# Substitutions in a minibinder against a bacterial SCP2 domain-containing protein

The target was an SCP2 domain-containing protein from bacteria.

Target sequence: MAFKFLTDEWAAAVTEALKASEGFTSSANMSLQFVVTDAPEGEAKFYMDATGDTPVQAIGEMEDPDVTITSNYETASKIFKGDLNTQMAFMTGKIKVAGNMAKLMTQQVALGHYATATAGVDVEY

Starting binder sequence: GEEELRIPMGWFAAYLREVVRRDPGVDLDALADETLGNVGESFDDSPDSRRFFRRFEAAARAFARRLKAEVNA

The two are predicted to dock like this:
Amino acid sequence: MAFKFLTDEWAAAVTEALKASEGFTSSANMSLQFVVTDAPEGEAKFYMDATGDTPVQAIGEMEDPDVTITSNYETASKIFKGDLNTQMAFMTGKIKVAGNMAKLMTQQVALGHYATATAGVDVEY
Amino acid sequence: GEEELRIPMGWFAAYLREVVRRDPGVDLDALADETLGNVGESFDDSPDSRRFFRRFEAAARAFARRLKAEVNA
Repeated sequence: MAFKFLTDEWAAAVTEALKASEGFTSSANMSLQFVVTDAPEGEAKFYMDATGDTPVQAIGEMEDPDVTITSNYETASKIFKGDLNTQMAFMTGKIKVAGNMAKLMTQQVALGHYATATAGVDVEY
Repeated sequence: GEEELRIPMGWFAAYLREVVRRDPGVDLDALADETLGNVGESFDDSPDSRRFFRRFEAAARAFARRLKAEVNA
């Protein structure tokens, strides 16, 4: 059964996929706050924190994220489906990125594994 | 550092080359301006972000000029 995008069940499924990814767990050391401006039920927030011993993805807002990424729902859906890479989204103004840009750039290997893990979760968009 | 700029410059270069590939007549100066506007709007107003963006912008514009010369040669 597919997990609904932007729900607690979805975030928990992503957390388990990230924990199972050796490429992600061995390379990741960052925290990301996501803001989706026009999700079906209004503005949605979730975060991914890989600064501790185990990664976590959860609905809501975290304190002091390294980077905040803001987009509309269409863009967020395409990124998490794997249909739009974040590099092209950034260059075409589809996402806004605030915070520690240098850290974000050094974490690109981890972001590649994040994208693979999240695209592997069966999600209803 | 140099590592910090290398990756986003690689993205910028790849994007511009892809647009040129699909539309060889594209105005590269206009494309670079539009792209840098989009990227610049993504940065917060902190001193570190402004410094990073200014370095990135300078390098990106130099690349766009080189690509323009390459395409028009």

All structures and binding effects described here were inferred by computation, and none was measured.

## Round 1: M9L/R65K

M9L/R65K came out ahead of the starting design in the prediction. Neither binder position, 9 in helix 1 or 65 in helix 3, held a steady contact with the target before or after. Elsewhere, binder E4 left target A102, and binder S42 lost a hydrogen bond to the backbone of target I95. The contacts did not explain the gain. This variant became the parent sequence.

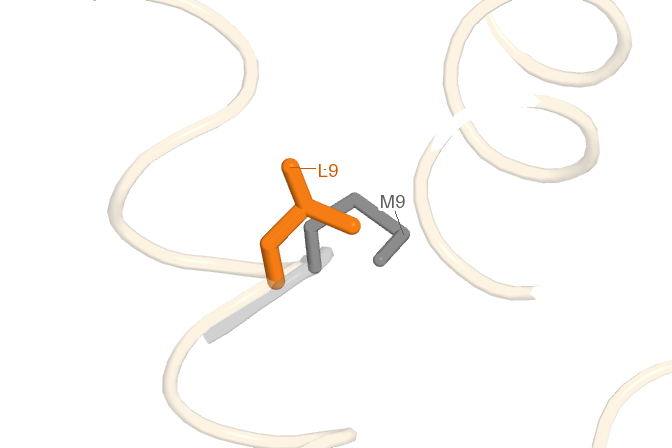
M9L, with no target residue near enough to draw; close-ups show the old side chain in gray, the new one in orange and target residues in blue. The close-ups each come from a single predicted structure, whose polar contacts are dashed; the text goes by what most predictions agree on, which may be fewer bonds.

## Round 2: P8L/S42N

With P8L/S42N, the model rated the binder far more likely to bind. In helix 1, P8 had rested against target M105, while L8 reached F90 as well. In helix 2, N42 kept serine's contact with target F90 and a hydrogen bond to the V97 backbone, but packed against M101 instead of V97. Binder E4 gained contacts with target A102 and M105, binder N38 gained a hydrogen bond to the target T92 backbone, and binder I7 lost target Q108.

Leucine may have covered this hydrophobic surface better and steadied the helix, since proline cannot donate a backbone hydrogen bond. Asparagine offered more reach than serine while staying polar. Their shares of the gain could not be separated, and both entered the parent sequence.

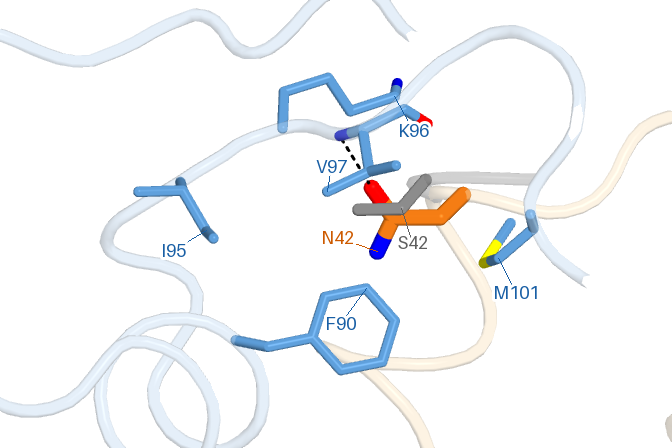
S42N with target F90, I95, K96, V97 and M101.

## Round 3: T35N/E41L

T35N/E41L, both in helix 2, fell far behind the parent sequence in the prediction. T35 had packed against target M91, whereas N35 hydrogen-bonded to its backbone. Binder position 41 only grazed target K96 with either side chain, and binder L8 lost target F90. The new hydrogen bond may have been a poor trade for nonpolar packing, although removing a negative charge near K96 could also have mattered. Neither substitution was kept.

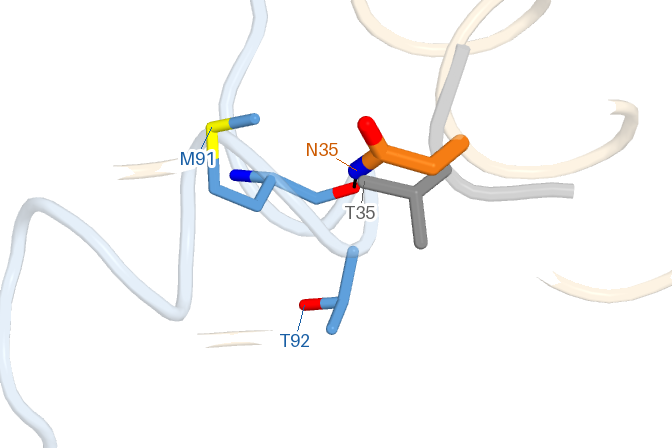
T35N beside target M91 and T92.

## Round 4: L8W/F12T

By the model, L8W/F12T made binding much less likely, and this helix 1 pair was dropped. W8 retained leucine's contacts with target F90 and M105 and added M101, but T12 scarcely reached target M91, against which F12 had packed. Binder F43 lost target M101 and binder E4 lost M105, while binder N42 gained V97. The bulky indole may have displaced its neighbours, and the short threonine probably left M91 less covered.

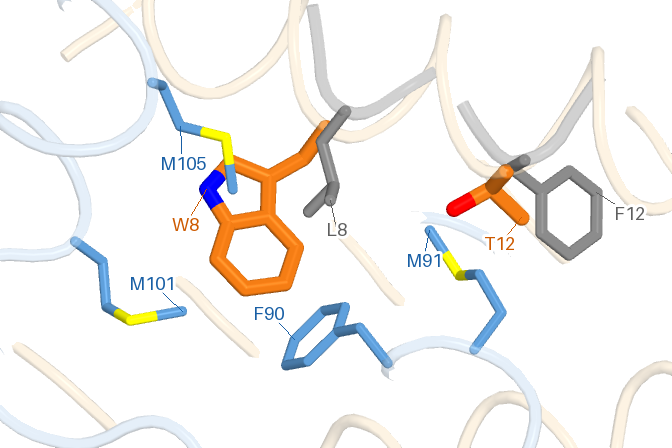
L8W and F12T with target F90, M91, M101 and M105.

## Round 5: A14I/F43L

The prediction put A14I/F43L behind the parent sequence, which was retained. In helix 1, A14 had brushed target M88, and I14 made no lasting contact. In the loop after helix 2, F43 had lain against target M101, a contact that L43 did not maintain. Leucine may have lacked the ring's reach, though replacing helix-favoring alanine with a β-branched residue could have carried its own cost.

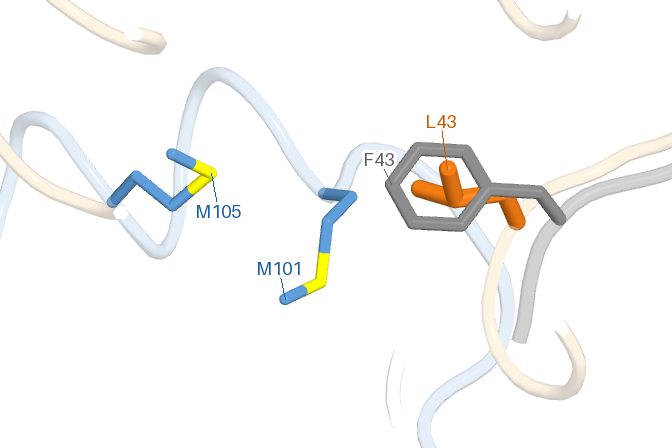
F43L with target M101 and M105.

## Round 6: E3M/N42E

E3M/N42E was less likely to bind, by the model, and was set aside. Binder position 3, early in helix 1, stayed in marginal contact with target T106. E42 preserved the contact with target F90 and the hydrogen bond to the V97 backbone, but exchanged M101 for K96, with which it formed a salt bridge. Binder F43 also lost M101. Surface salt bridges compete with water, and this one may have been worth less than the lost hydrophobic packing.

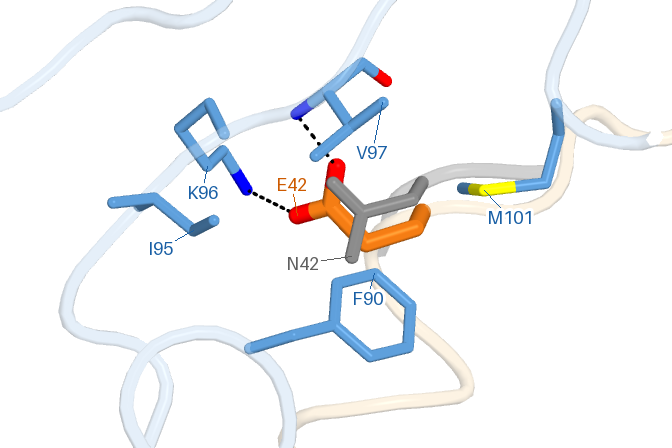
N42E among target F90, I95, K96, V97 and M101.

## Round 7: E3S/W11K

E3S/W11K came out behind in the prediction and was not carried forward. S3 gave up a faint contact with target T106. In the middle of helix 1, W11 had spanned target Q87, F90, M91, M105 and Q108. K11 packed against and hydrogen-bonded to the glutamines but lost the hydrophobic partners, and binder L8 lost F90 too. A narrow, charged side chain seemed a poor replacement for the broad face of tryptophan.

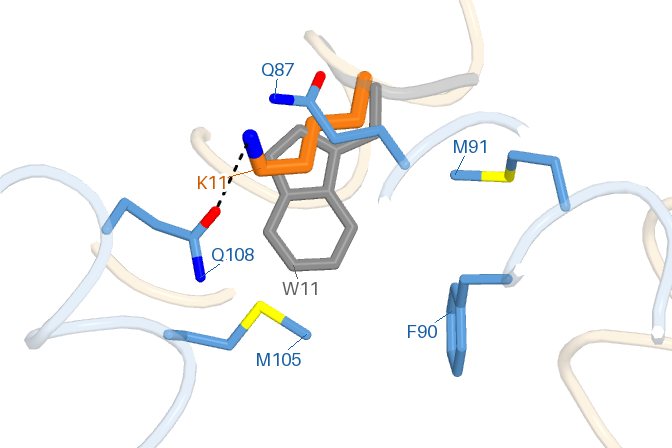
W11K with target Q87, F90, M91, M105 and Q108.

## Round 8: T35W/N42W

T35W/N42W trailed the parent sequence by a wide margin in the prediction and was discarded. T35 had contacted target M91, and N42 had met target F90, M101 and the V97 backbone. The variant could not be placed reliably on the target, so its contacts were unknown. Two tryptophans on the binding face of helix 2 may simply have been too large.

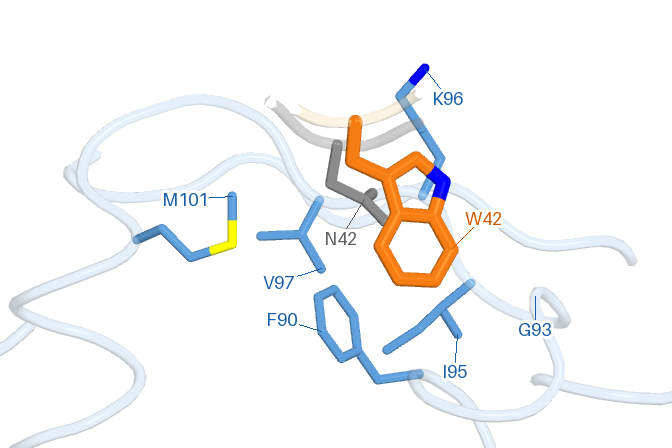
N42W, laid onto the parent sequence's pose, with target F90, G93, I95, K96, V97 and M101.

## Round 9: V39I/N42L

The model judged V39I/N42L far less likely to bind, so the parent sequence stood. V39, in helix 2, had sat against target F90 and M91, but no trustworthy binding arrangement emerged for the variant. Leucine is close to asparagine in size, yet its side chain cannot hydrogen-bond to the target V97 backbone. That loss, crowding from isoleucine's extra carbon, or both could have been responsible.

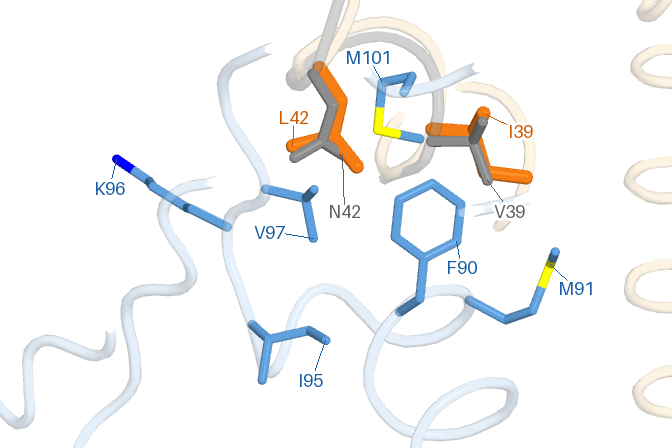
V39I and N42L with target F90, M91, I95, K96, V97 and M101.

## Round 10: G40A/R54E

G40A/R54E finished about level with the parent sequence in the prediction. Binder positions 40, in helix 2, and 54, in helix 3, had no persistent target contact in either version. Binder W11 lost target M105 without an evident penalty. Even a charge reversal appeared tolerable at this site outside the interface, but the pair was not adopted.

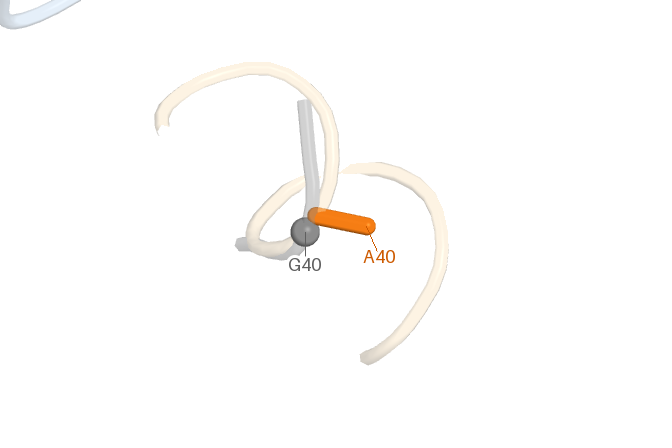
G40A, with no target residue close enough to draw.

## Round 11: L8Y/Y15K

L8Y/Y15K landed far behind in the prediction and was rejected. Like W8 earlier, Y8 added target M101 to F90 and M105, while binder F43 lost M101 and binder N42 gained V97. Further along helix 1, K15 still met tyrosine's partners, target M88, M91 and T92. However, target M91 lost its contact with binder F12 and its backbone hydrogen bond with binder N38. The repeated pattern suggested that a ring at position 8 competed with F43, though placing lysine against methionines may also have hurt.

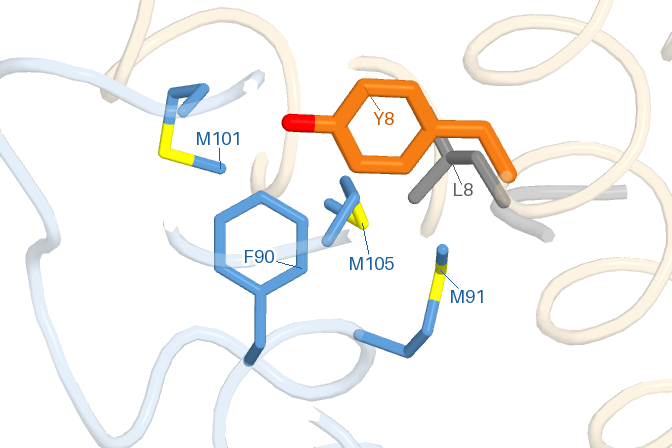
L8Y with target F90, M91, M101 and M105.

## Round 12: Y15E/E18P

Binding was much less likely with Y15E/E18P, by the model, and neither substitution was retained. E15 held on to target M91 but lost M88 and T92. P18 lacked glutamate's slight contact with M88, and binder F12 again lost M91. A carboxylate probably suited this methionine-rich surface less than an aromatic ring did, and proline may also have distorted helix 1.

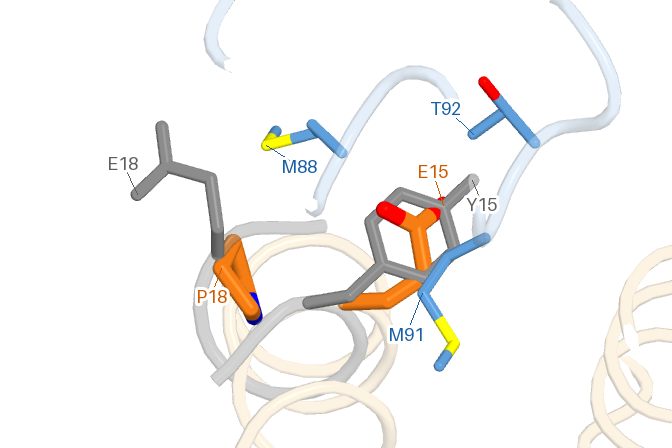
Y15E and E18P beside target M88, M91 and T92.

## Round 13: E3K/E18M

E3K/E18M left the predicted chance of binding essentially unchanged, and the parent sequence stayed. K3 lost the fringe contact with target T106, while M18 packed against target M88, which E18 had only skimmed. The added packing brought no clear net benefit. Unless the two effects cancelled, position 3 was tolerant, pointing to N42E and W11K as the likelier causes of the setbacks in rounds 6 and 7.

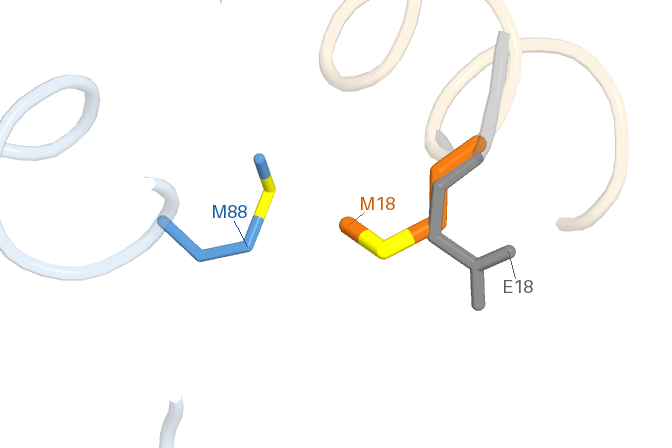
E18M next to target M88.

## Round 14: E4V/F12Y

The prediction placed E4V/F12Y roughly even with the parent sequence, and the pair was not taken up. In helix 1, V4 kept glutamate's contacts with target A102 and M105 but not T106. Y12 packed against target M91 as F12 had. Position 4 therefore seemed not to need a charge, and position 12 appeared to accept either ring.

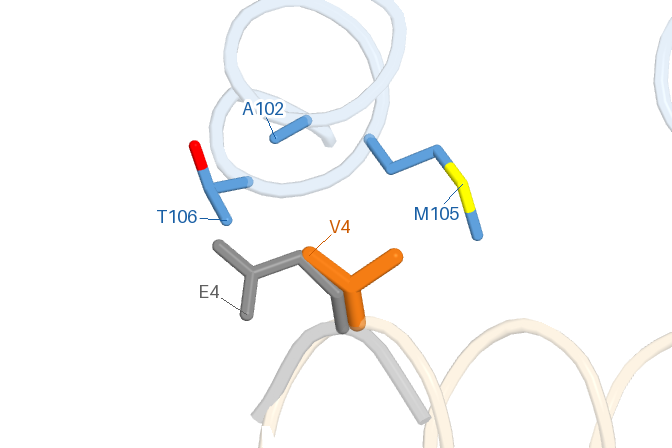
E4V with target A102, M105 and T106.

## Round 15: G10S/D48E

By the model, G10S/D48E was about as likely to bind as the parent sequence, which remained in place. Neither binder position 10 in helix 1 nor 48 in helix 3 engaged the target steadily, before or after. The result was consistent with modest chemical changes outside the binding face.

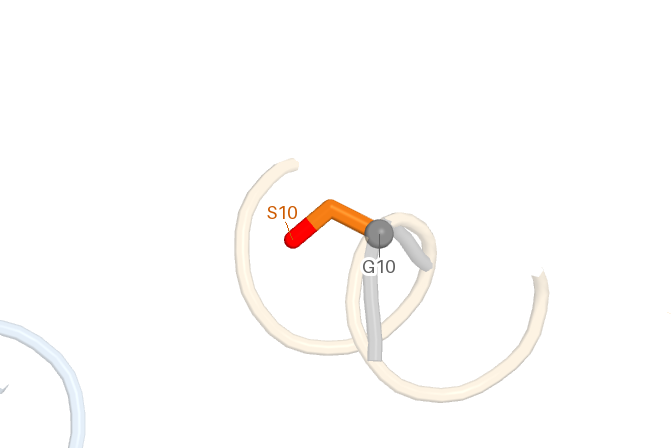
G10S, with no target residue within drawing range.

## Round 16: T35N/N38Q

T35N/N38Q came out far behind in the prediction, and this helix 2 pair was dropped. This time N35 both packed against target M91 and hydrogen-bonded to its backbone. Q38 stayed against target T92 and G93 but lost the hydrogen bonds that N38 had made to the M91 and T92 backbone. Binder L8 lost target F90, and binder F43 lost M101. Glutamine's extra methylene may have pushed the amide out of register. Still, T35N had now appeared in two large setbacks, so N38Q could not take the blame alone.

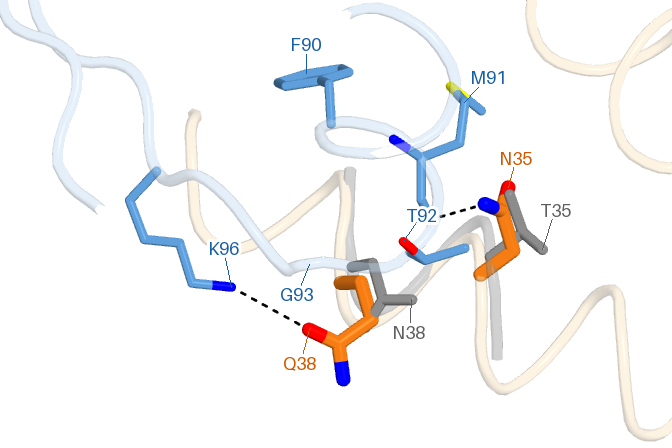
T35N and N38Q with target F90, M91, T92, G93 and K96.

## Round 17: E4D/V39R

The model found E4D/V39R far less likely to bind, and the parent sequence was kept. E4 had contacted target A102, M105 and T106, and V39 had contacted F90 and M91. The variant's placement was too uncertain to assign new contacts. A long, charged arginine at a hydrophobic site seemed the likelier problem, since position 4 had tolerated valine, although aspartate could have weakened helix 1.

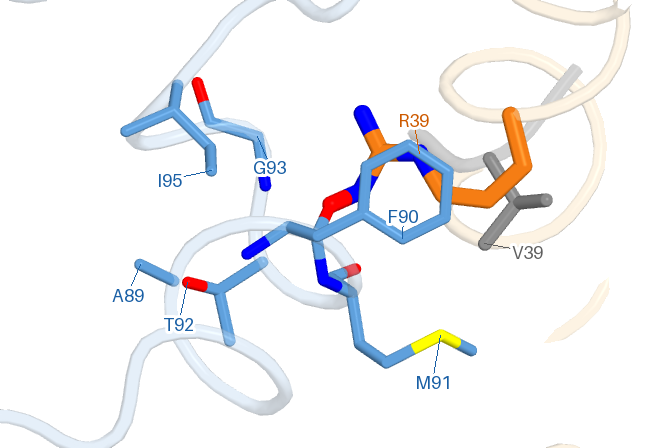
V39R with target A89, F90, M91, T92, G93 and I95.

## The final design and what the predictions favored

The best design was the parent sequence from round 2, carrying P8L/M9L/S42N/R65K. It came out far ahead of the starting design in the prediction, with a confidently modelled interface.

Final binder sequence: GEEELRILLGWFAAYLREVVRRDPGVDLDALADETLGNVGENFDDSPDSRRFFRRFEAAARAFAKRLKAEVNA

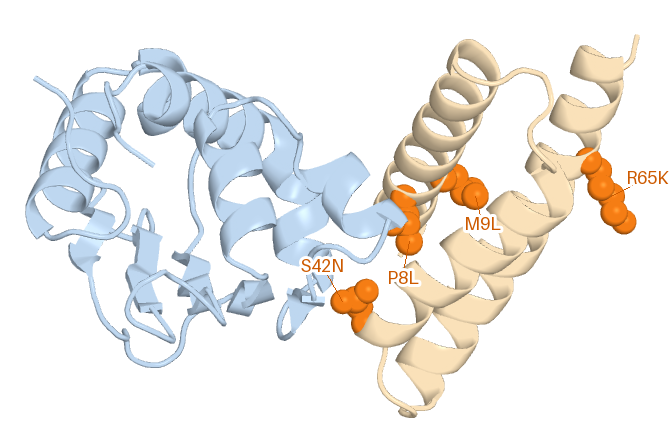
The final complex, with the target in pale blue, the binder in pale orange and the side chains that differ from the start as orange spheres.

Because substitutions came in pairs, preferences at single positions remained inferences. The predictions favored nonpolar cover for target M88, F90, M91, M101 and M105. On binder helix 1, that meant a medium aliphatic side chain at position 8, tryptophan at 11 and aromatic rings at 12 and 15, with E4 and I7 packing around target M105 and T106. Compact T35 and V39 in binder helix 2 covered target M91, V39 also met F90, and the ring of binder F43 reached M101.

Beside this patch, the predictions favored short amides at binder positions 38 and 42. N38 hydrogen-bonded to the target backbone at M91 and T92, and N42 did so at V97.

They argued against aromatic bulk at binder positions 8, 35 and 42, charge at 11, 15, 39 and 42, and smaller side chains at 12 and 43. Variants with asparagine at 35, glutamine at 38, proline at 18 or V39I/N42L also fared poorly. Binder positions 3, 10, 40, 48 and 54 appeared more forgiving. New hydrogen bonds or a salt bridge brought no predicted advantage when they came at the expense of packing on target F90 and the surrounding methionines.